Client: The target is the sulfurtransferase complex subunit TusB, from unclassified Gammaproteobacteria.

Target sequence: MILHTFNKPKALVENLQFVLPDDTILLIEDGVYTLLDENLRKGDYDLFALEIDLKSRGIKIAQHDVSITYGKFVSLCAEADHISNWF

Starting nanobody, numbered sequentially along the chain: DVQLQESGGGLVQAGGSLRLSCAASGSLDDMNSVGWWRQAPGKEREFVARIFRNGRITLADSVKGRFTISIDSAENTLALQMNRLKPEDTAVYYCFARDYRRYWGQGTQVTVSS

Structure prediction before any mutation:
């Protein structure tokens, strides 16, 4: 399992082909704006977003358990075989 | 933290049907997604079917029209109805659930004879 981070929505769109079905997608920084795009939220993947980046941008997600605290992020890093950061 | 247990595997002739079931120790309705993967001998594990929390269903192209995935919320079970089975469907089938973590079952063998 690879942990993929995306720091902007374009990084996700351009590199989604490298994400395997059971890999993890974590939106960081401006990547959290992906959650405001309904078409990108409906993709064949689970999206998670770093809580600090959501809060700093005033983004509130009512329906999904997509907000990842720093503690959960550390756990994801510890469990991943590799981390791929996309810009 | 979430335990998954598959059942319903077995031996079936080509053209036949099987129904797999997966019991979970935690609420499947609370997961971001739940689904089925399979692994044939000597091959990589491959995606079969998934239900996302918003109810959206995706299926691998190789099983579309033949397999149906569903959740029974009252029983807290995930099901895979497999119809018109082919020998190439022979594999160990794994139940999968995901919050921010991944949970896998132990697998159940499905064997389709010609």
């Amino acid at each position: 399992m690879i942990l993929h981070t995306f720091n902007k929505p374009k990084a996700l769109v351009e590199n989604l082909q490298f994400v395997l079905p059971d890999d993890t997608i974590l939106l960081i920084e401006d990547g959290v704006y992906t959650l405001l795009d309904e078409n990108l939220r409906k993709g064949d993947y689970d999206l998670f977003a770093l809580e600090i980046d959501l809060k700093s941008r005033g983004i509130k997600i009512a329906q999904h358990d997509v907000s990842i605290t720093y503690g959960k992020f550390v756990s994801l890093c510890a469990e991943a075989d590799h981390i791929s950061n996309w810009f | 933290d979430v335990q998954l247990q598959e059942s319903g595997g077995g031996l079936v002739q080509a053209g036949g049907s099987l129904r797999l079931s997966c019991a979970a120790s935690g609420s499947l309705d609370d997961m971001n997604s739940v689904g089925w993967w399979r692994q044939a001998p000597g091959k990589e594990r491959e995606f079969v079917a998934r239900i996302f929390r918003n109810g959206r269903i995706t299926l691998a192209d190789s099983v579309k029209g033949r397999f149906t995935i569903s959740i029974d919320s009252a029983e807290n079970t995930l099901a895979l109805q497999m119809n018109r089975l082919k020998p190439e469907d022979t594999a160990v089938y794994y139940c999968f659930a995901r919050d921010y973590r991944r949970y896998w079952g132990q697998g159940t063998q499905v064997t389709v004879s010609s």

Consultant: Every structure and outcome here is a prediction, with no measured affinity behind it.

Client: What does D99N do in the nanobody's CDR3?

Consultant: D99 only grazes the target's F48. Predicted binding is weaker with the substitution, so the starting design remains the template, the best design so far. N99 grazes F48 too, but its binder neighbours R98 and Y100 stop packing against that ring, and R98 loses its hydrogen bond to the target's D23 backbone. These losses may outweigh the contacts gained elsewhere.

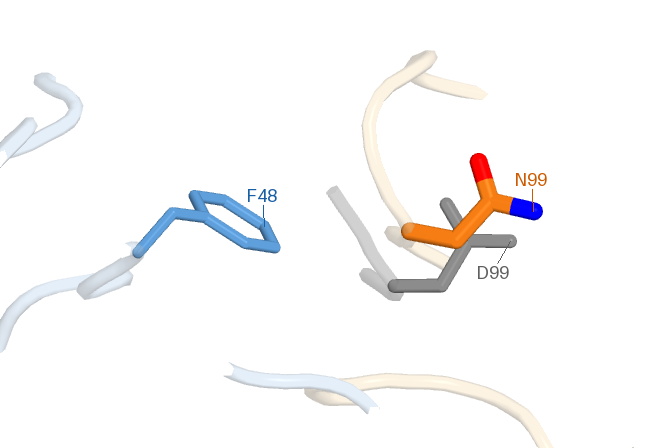
D99N beside the target's F48, with the old side chain gray, the new one orange and target residues blue. Dashes in these pictures mark polar contacts in a single prediction; the text goes by what most predictions agree on, which may be fewer bonds.

Client: What about R98L/Y100S, in the same loop?

Consultant: R98 hydrogen-bonds to the target's T24 and D23 backbone and lies against D46 and F48. Y100 rests on the target's F48, I68, K72 and L76. This variant is far less likely to bind, by the model, and has no reliable pose. Leucine cannot make arginine's hydrogen bonds and serine covers much less surface than tyrosine, so either could be responsible.

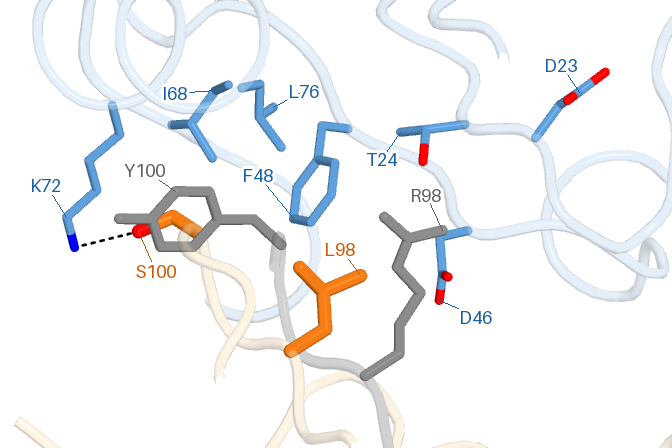
R98L/Y100S with the target's D23, T24, D46, F48, I68, K72 and L76.

Client: And N54D, in CDR2?

Consultant: N54 has no lasting contact with the target. Predicted binding is improved, and this variant becomes the template. D54 makes no steady contact either, but the surrounding network changes. The binder's R50 replaces R56 as the salt-bridge partner of the target's D44, T58 gains a hydrogen bond to D44, and N32 gains one to the target's D46. The benefit is probably indirect, perhaps through the new charge repositioning nearby arginines.

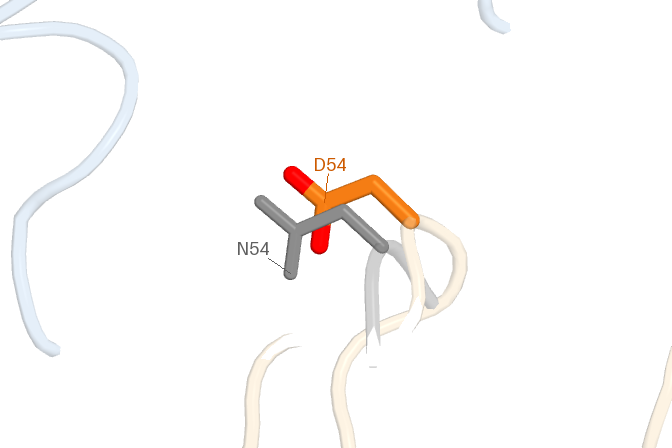
N54D, with no target residue close enough to be drawn.

Client: How does R56F/R98K fare?

Consultant: R56, in CDR2, now hydrogen-bonds to the backbone of the target's K42 and G43 and lies along K42. R98 still reaches the target's D23, T24, D46 and F48. The pair is strongly disfavored by the calculation, which finds no dependable pose. Phenylalanine has no side-chain donors, and lysine keeps the charge but lacks arginine's broad, flat hydrogen-bonding group. Their effects cannot be separated here.

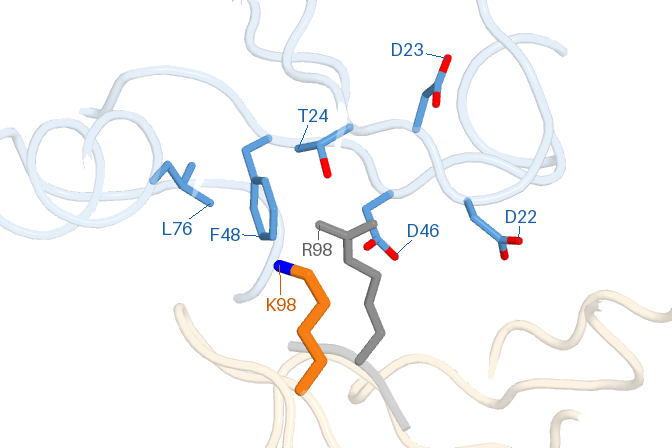
R98K with the target's D22, D23, T24, D46, F48 and L76.

Client: What happens with T58S in CDR2?

Consultant: T58 hydrogen-bonds to the target's D44 and presses against it. The substitution is expected to help, and it joins N54D in the template. S58 keeps the hydrogen bond without the packing. The hydroxyl seems to be the useful part, and dropping the methyl group may let it sit more comfortably beside the carboxylate.

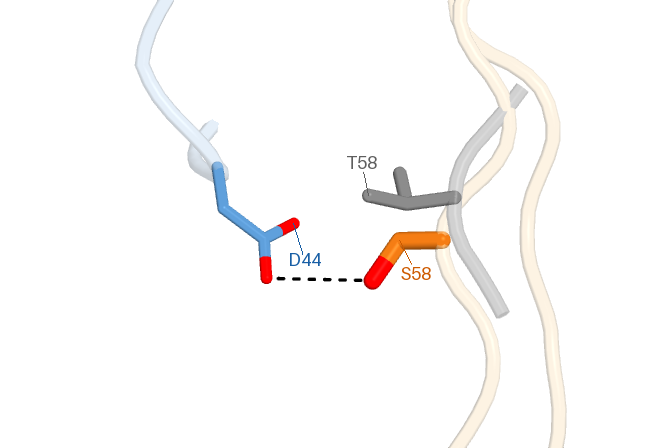
T58S beside the target's D44.

Client: And S33T, in CDR1?

Consultant: S33 hydrogen-bonds to the target's D46. Predicted binding is essentially unchanged, so the template stays. T33 preserves the bond. The binder's R98 gains a salt bridge to D46 while N32 and F52 lose their contacts with it, a trade that may roughly cancel.

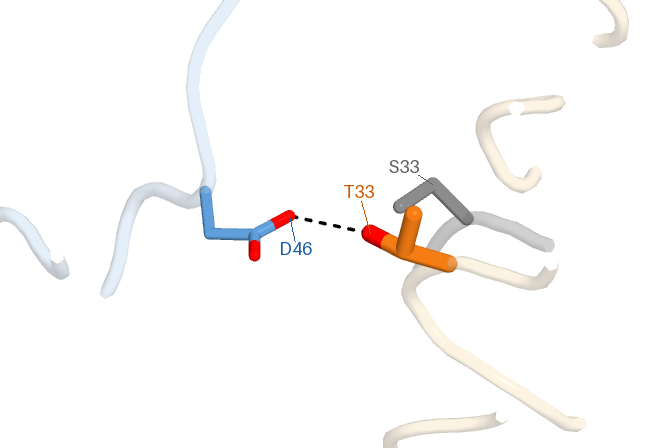
S33T beside the target's D46.

Client: What does D54T/R101I do?

Consultant: D54 only brushes the target's K42, while R101, in CDR3, forms a salt bridge with the target's E79. Predicted binding is much weaker, and no convincing pose emerges. Isoleucine cannot pair with glutamate, and threonine removes the charge that came with N54D. Both could contribute.

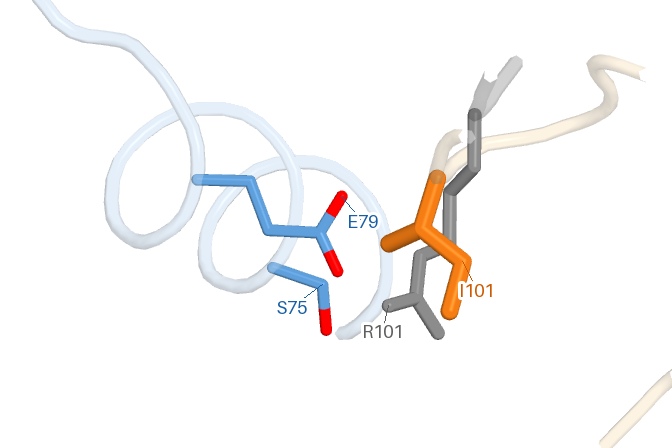
R101I near the target's S75 and E79.

Client: How about S33K/R98F?

Consultant: S33 hydrogen-bonds to the target's D46. R98 lies against that residue and bonds to the target's T24 and D23 backbone. The combination is expected to hurt badly. The pose shifts: K33 forms salt bridges with the target's D22 and D46, while F98 keeps only the packing on D46. The binder's N32 also leaves D46, and framework W37 leaves the target's P21. The new charge pairs apparently cannot make up for the disrupted arrangement.

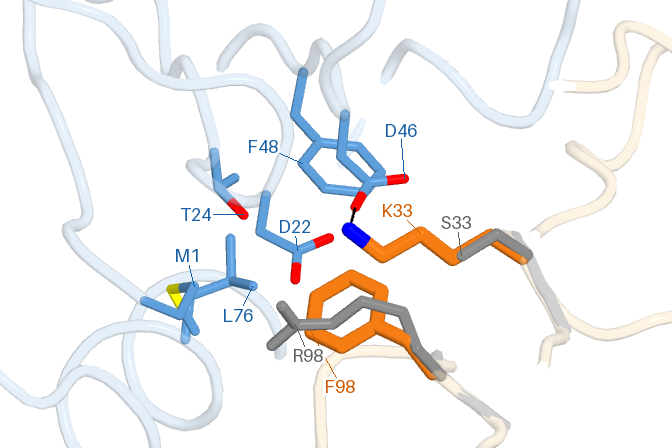
S33K/R98F, with the old binder laid onto the new pose, near the target's M1, D22, T24, D46, F48 and L76.

Client: What about S33N?

Consultant: Again, the contact at stake is the serine's hydrogen bond to the target's D46. The calculation rates this variant about level with the template, which is retained. N33 keeps that bond, and the binder's N32 moves from D46 to the target's D65. Position 33 seems to accept small, neutral hydrogen-bond donors.

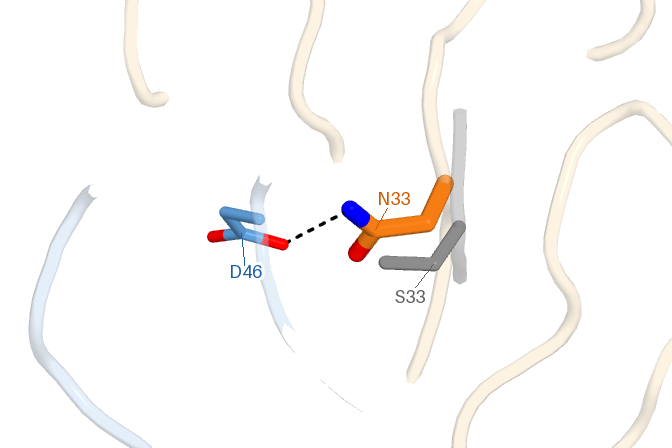
S33N beside the target's D46.

Client: And R56Q/F96L?

Consultant: R56 holds the backbone of the target's K42 and G43, whereas F96, at the base of CDR3, hardly reaches the target's D22. By the model, binding is far less likely, with no trustworthy pose. Glutamine is shorter than arginine and uncharged, so it may fail to hold that backbone. F96L could also matter by changing how CDR3 is supported.

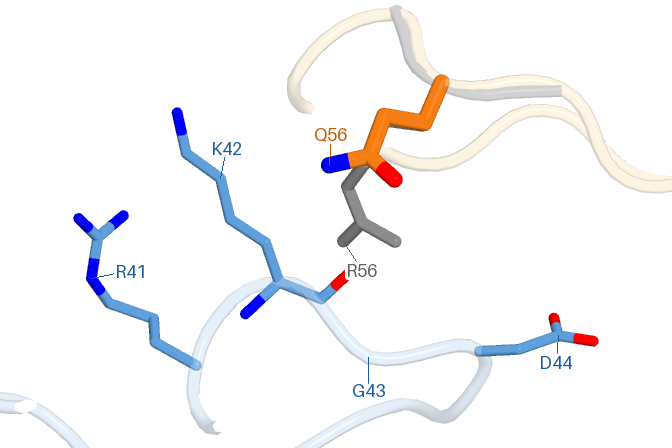
R56Q, laid onto the earlier design's pose, near the target's R41, K42, G43 and D44.

Client: What does D99N do now that the template carries N54D/T58S?

Consultant: D99 still just skims the target's F48. This time predicted binding is about the same, and the template is kept. N99 skims F48 as well, with no notable change in other contacts. The earlier penalty evidently depends on the surrounding sequence.

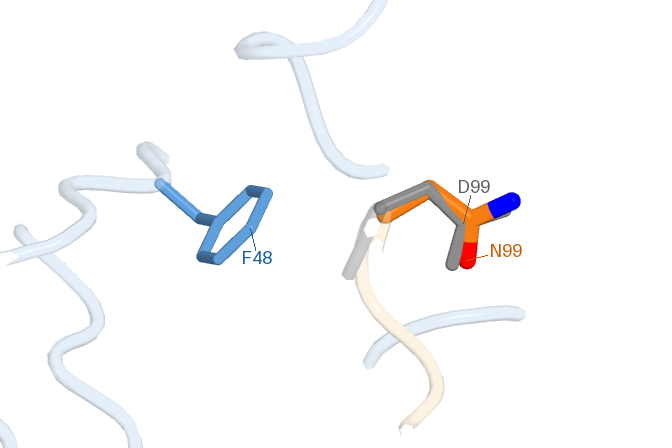
D99N near the target's F48.

Client: What about R101S?

Consultant: R101 pairs with the target's E79. Predicted binding is reduced, so the arginine stays. S101 finds no stable partner, and the neighbouring Y100 loses its packing on the target's F48, I68 and L76. The salt bridge may therefore also help hold this part of CDR3 against the target.

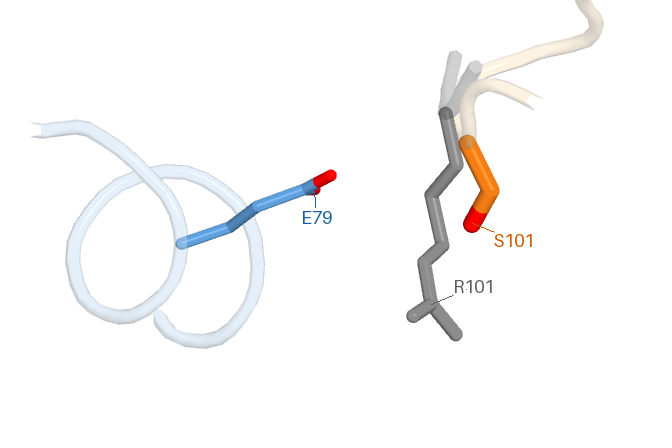
R101S near the target's E79.

Client: And S33T/D99N together?

Consultant: S33 bonds to the target's D46, and D99 lightly touches the target's F48. The pair is favored by the calculation, making the template S33T/N54D/T58S/D99N. T33 and N99 keep those same contacts. The binder's N32, however, leaves D46 to pack on the target's D65 and hydrogen-bond to both its side chain and backbone.

Each substitution alone is neutral on the same template, so the gain appears to need both. The fuller engagement of D65 is a plausible reason, though S33N brings a hydrogen bond there without any benefit.

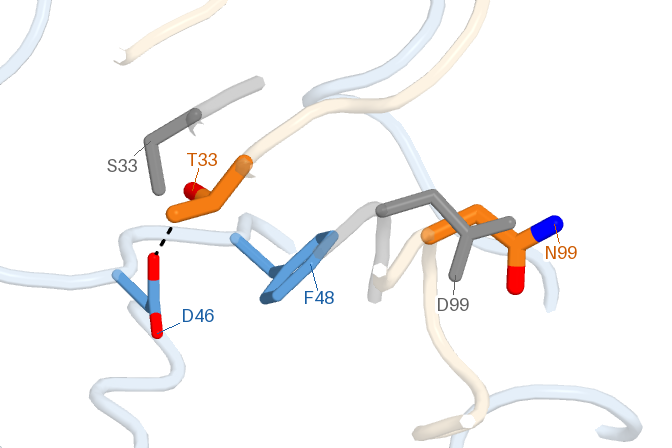
S33T/D99N with the target's D46 and F48.

Client: How does Y100R fare?

Consultant: In this template, Y100 rests against K72 and S75 on a target helix. Predicted binding drops sharply, and the model cannot settle on a pose. Arginine removes the aromatic ring and puts a positive charge near the target's lysine. Lost packing and repulsion are both likely costs.

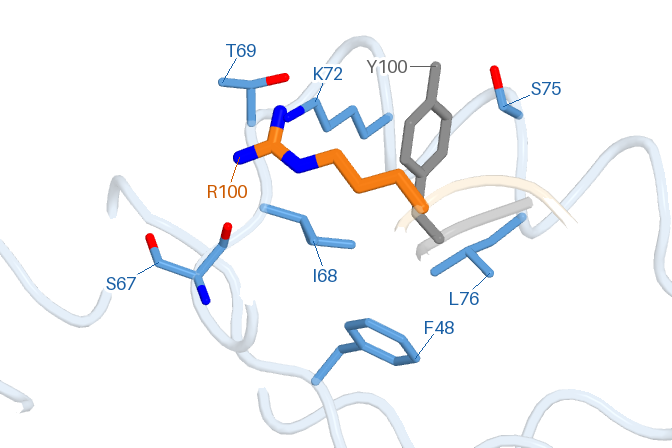
Y100R, laid onto the earlier design's pose, near the target's F48, I68, K72, S75 and L76.

Client: And R102V, further along CDR3?

Consultant: R102 lies against the target's M1 and forms a salt bridge with its D22. The calculation heavily disfavors the substitution. V102 loses both contacts and only grazes the target's E79. A short, neutral side chain presumably lacks both the reach and the charge needed here.

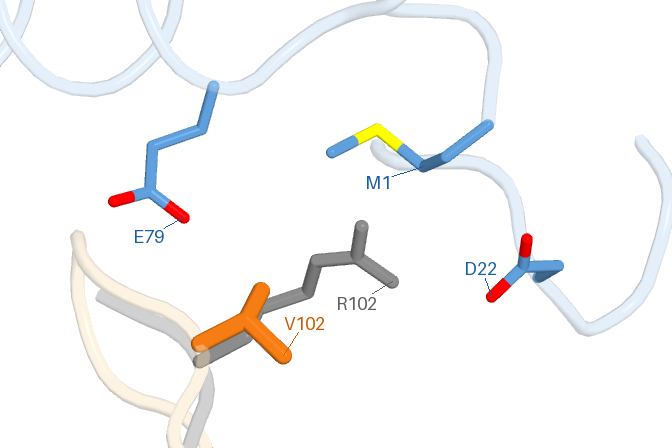
R102V with the target's M1, D22 and E79.

Client: What happens with R53L/Y100F?

Consultant: R53, in CDR2, packs and forms a salt bridge with the target's D65, and Y100 touches the target's K72 and S75. Predicted binding is weaker, so the template stands. L53 still packs on D65 but cannot pair with its charge, and F100 keeps K72 while losing S75. The cost could come from the missing salt bridge, the missing tyrosine hydroxyl, or both.

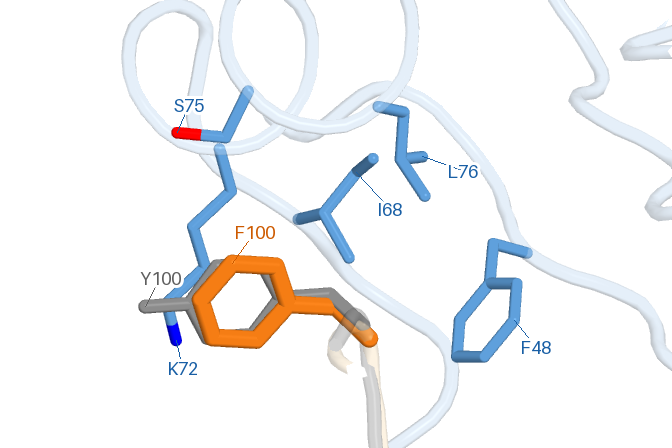
Y100F near the target's F48, I68, K72, S75 and L76.

Client: What about R56N?

Consultant: R56 runs along the target's K42 and bonds to the backbone of K42 and G43. The variant is much less likely to bind, by the model, and no credible pose is found. Asparagine can donate hydrogen bonds, but it is neutral and probably too short to reach. This suggests that losing R56 could by itself account for the results with R56F/R98K and R56Q/F96L.

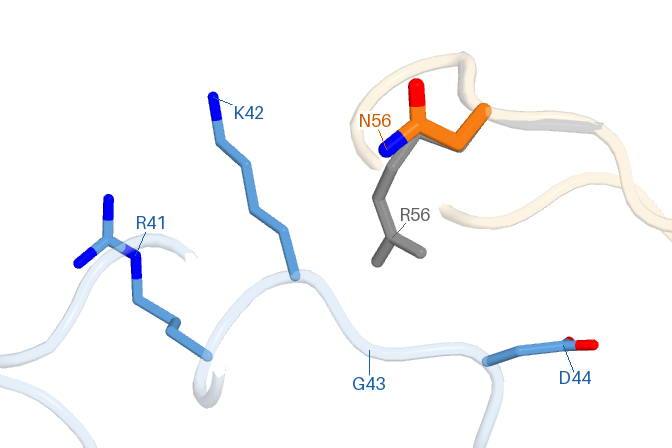
R56N, laid onto the earlier design's pose, near the target's R41, K42, G43 and D44.

Client: And R53Y?

Consultant: R53 sits against the target's D65 and pairs with its charge. Predicted binding is greatly reduced. Y53 settles on the target's Q63 and V66 instead, and the binder's N32 loses its hydrogen bond to the D65 side chain. Like leucine, tyrosine gives up the salt bridge, and its bulky ring may also disturb the neighbouring contact.

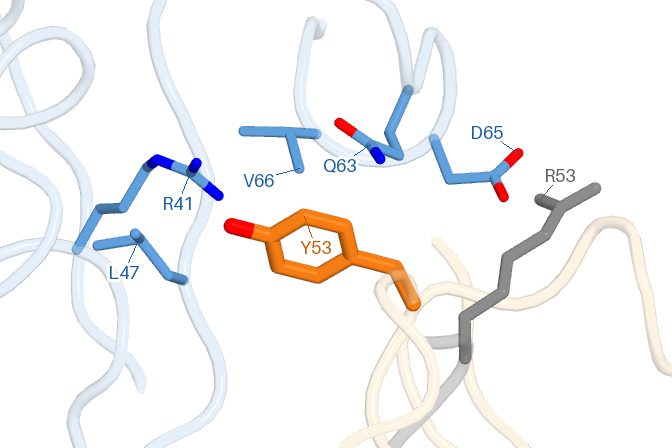
R53Y with the target's R41, L47, Q63, D65 and V66.

Client: What does N32D do in CDR1?

Consultant: N32 packs against the target's F48 and D65 and hydrogen-bonds to the side chain and backbone of D65. The substitution is expected to hurt severely, and the pose becomes uncertain. Aspartate has nearly the same shape, but it lacks the amide donor and would face another negative charge, which probably explains the result.

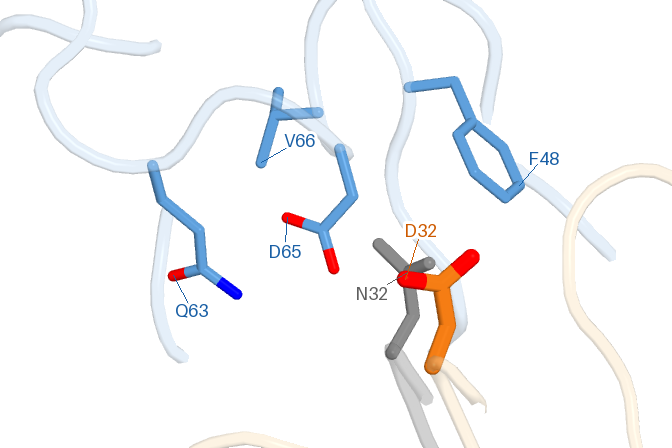
N32D near the target's F48, Q63, D65 and V66.

Client: Which design comes out best overall?

Consultant: The template carrying S33T/N54D/T58S/D99N. Its predicted binding is far stronger than that of the starting design, and its interface is modelled with confidence.

Final sequence: DVQLQESGGGLVQAGGSLRLSCAASGSLDDMNTVGWWRQAPGKEREFVARIFRDGRISLADSVKGRFTISIDSAENTLALQMNRLKPEDTAVYYCFARNYRRYWGQGTQVTVSS

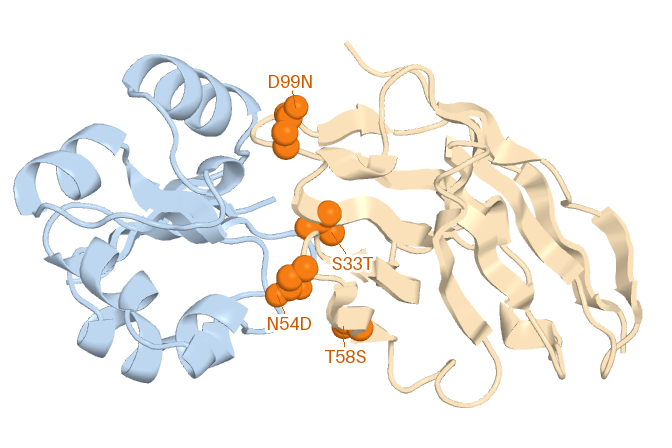
The whole final complex, with the target pale blue, the binder pale orange and the side chains that differ from the start as orange spheres.

Client: So what does this target want from a binder?

Consultant: The predictions favor long, positive side chains and hydrogen-bond donors facing a largely acidic surface. The binder's R53 pairs with the target's D65, R102 with D22, and R50 with D44 and D46, while R56 holds the K42 and G43 backbone. R98 engages the target's T24, D46 and F48. It looks important, although it is only ever replaced alongside another residue, and R50 is never varied. R101 is also worth keeping, even though its salt bridge to the target's E79 is not among the final design's steady contacts.

Between the arginines, the calculation favors small, neutral polar residues: asparagine at binder position 32 for the target's D65, threonine at 33 for D46, and serine at 58 for D44. Position 100 suits an aromatic ring against the target's K72 and S75, with tyrosine the best-supported choice. D54 and N99 seem to act indirectly, and N99 helps only together with T33.

The predictions argue against replacing the interface arginines with shorter or hydrophobic residues, placing an acid opposite the target's D65, or placing a positive charge against its K72.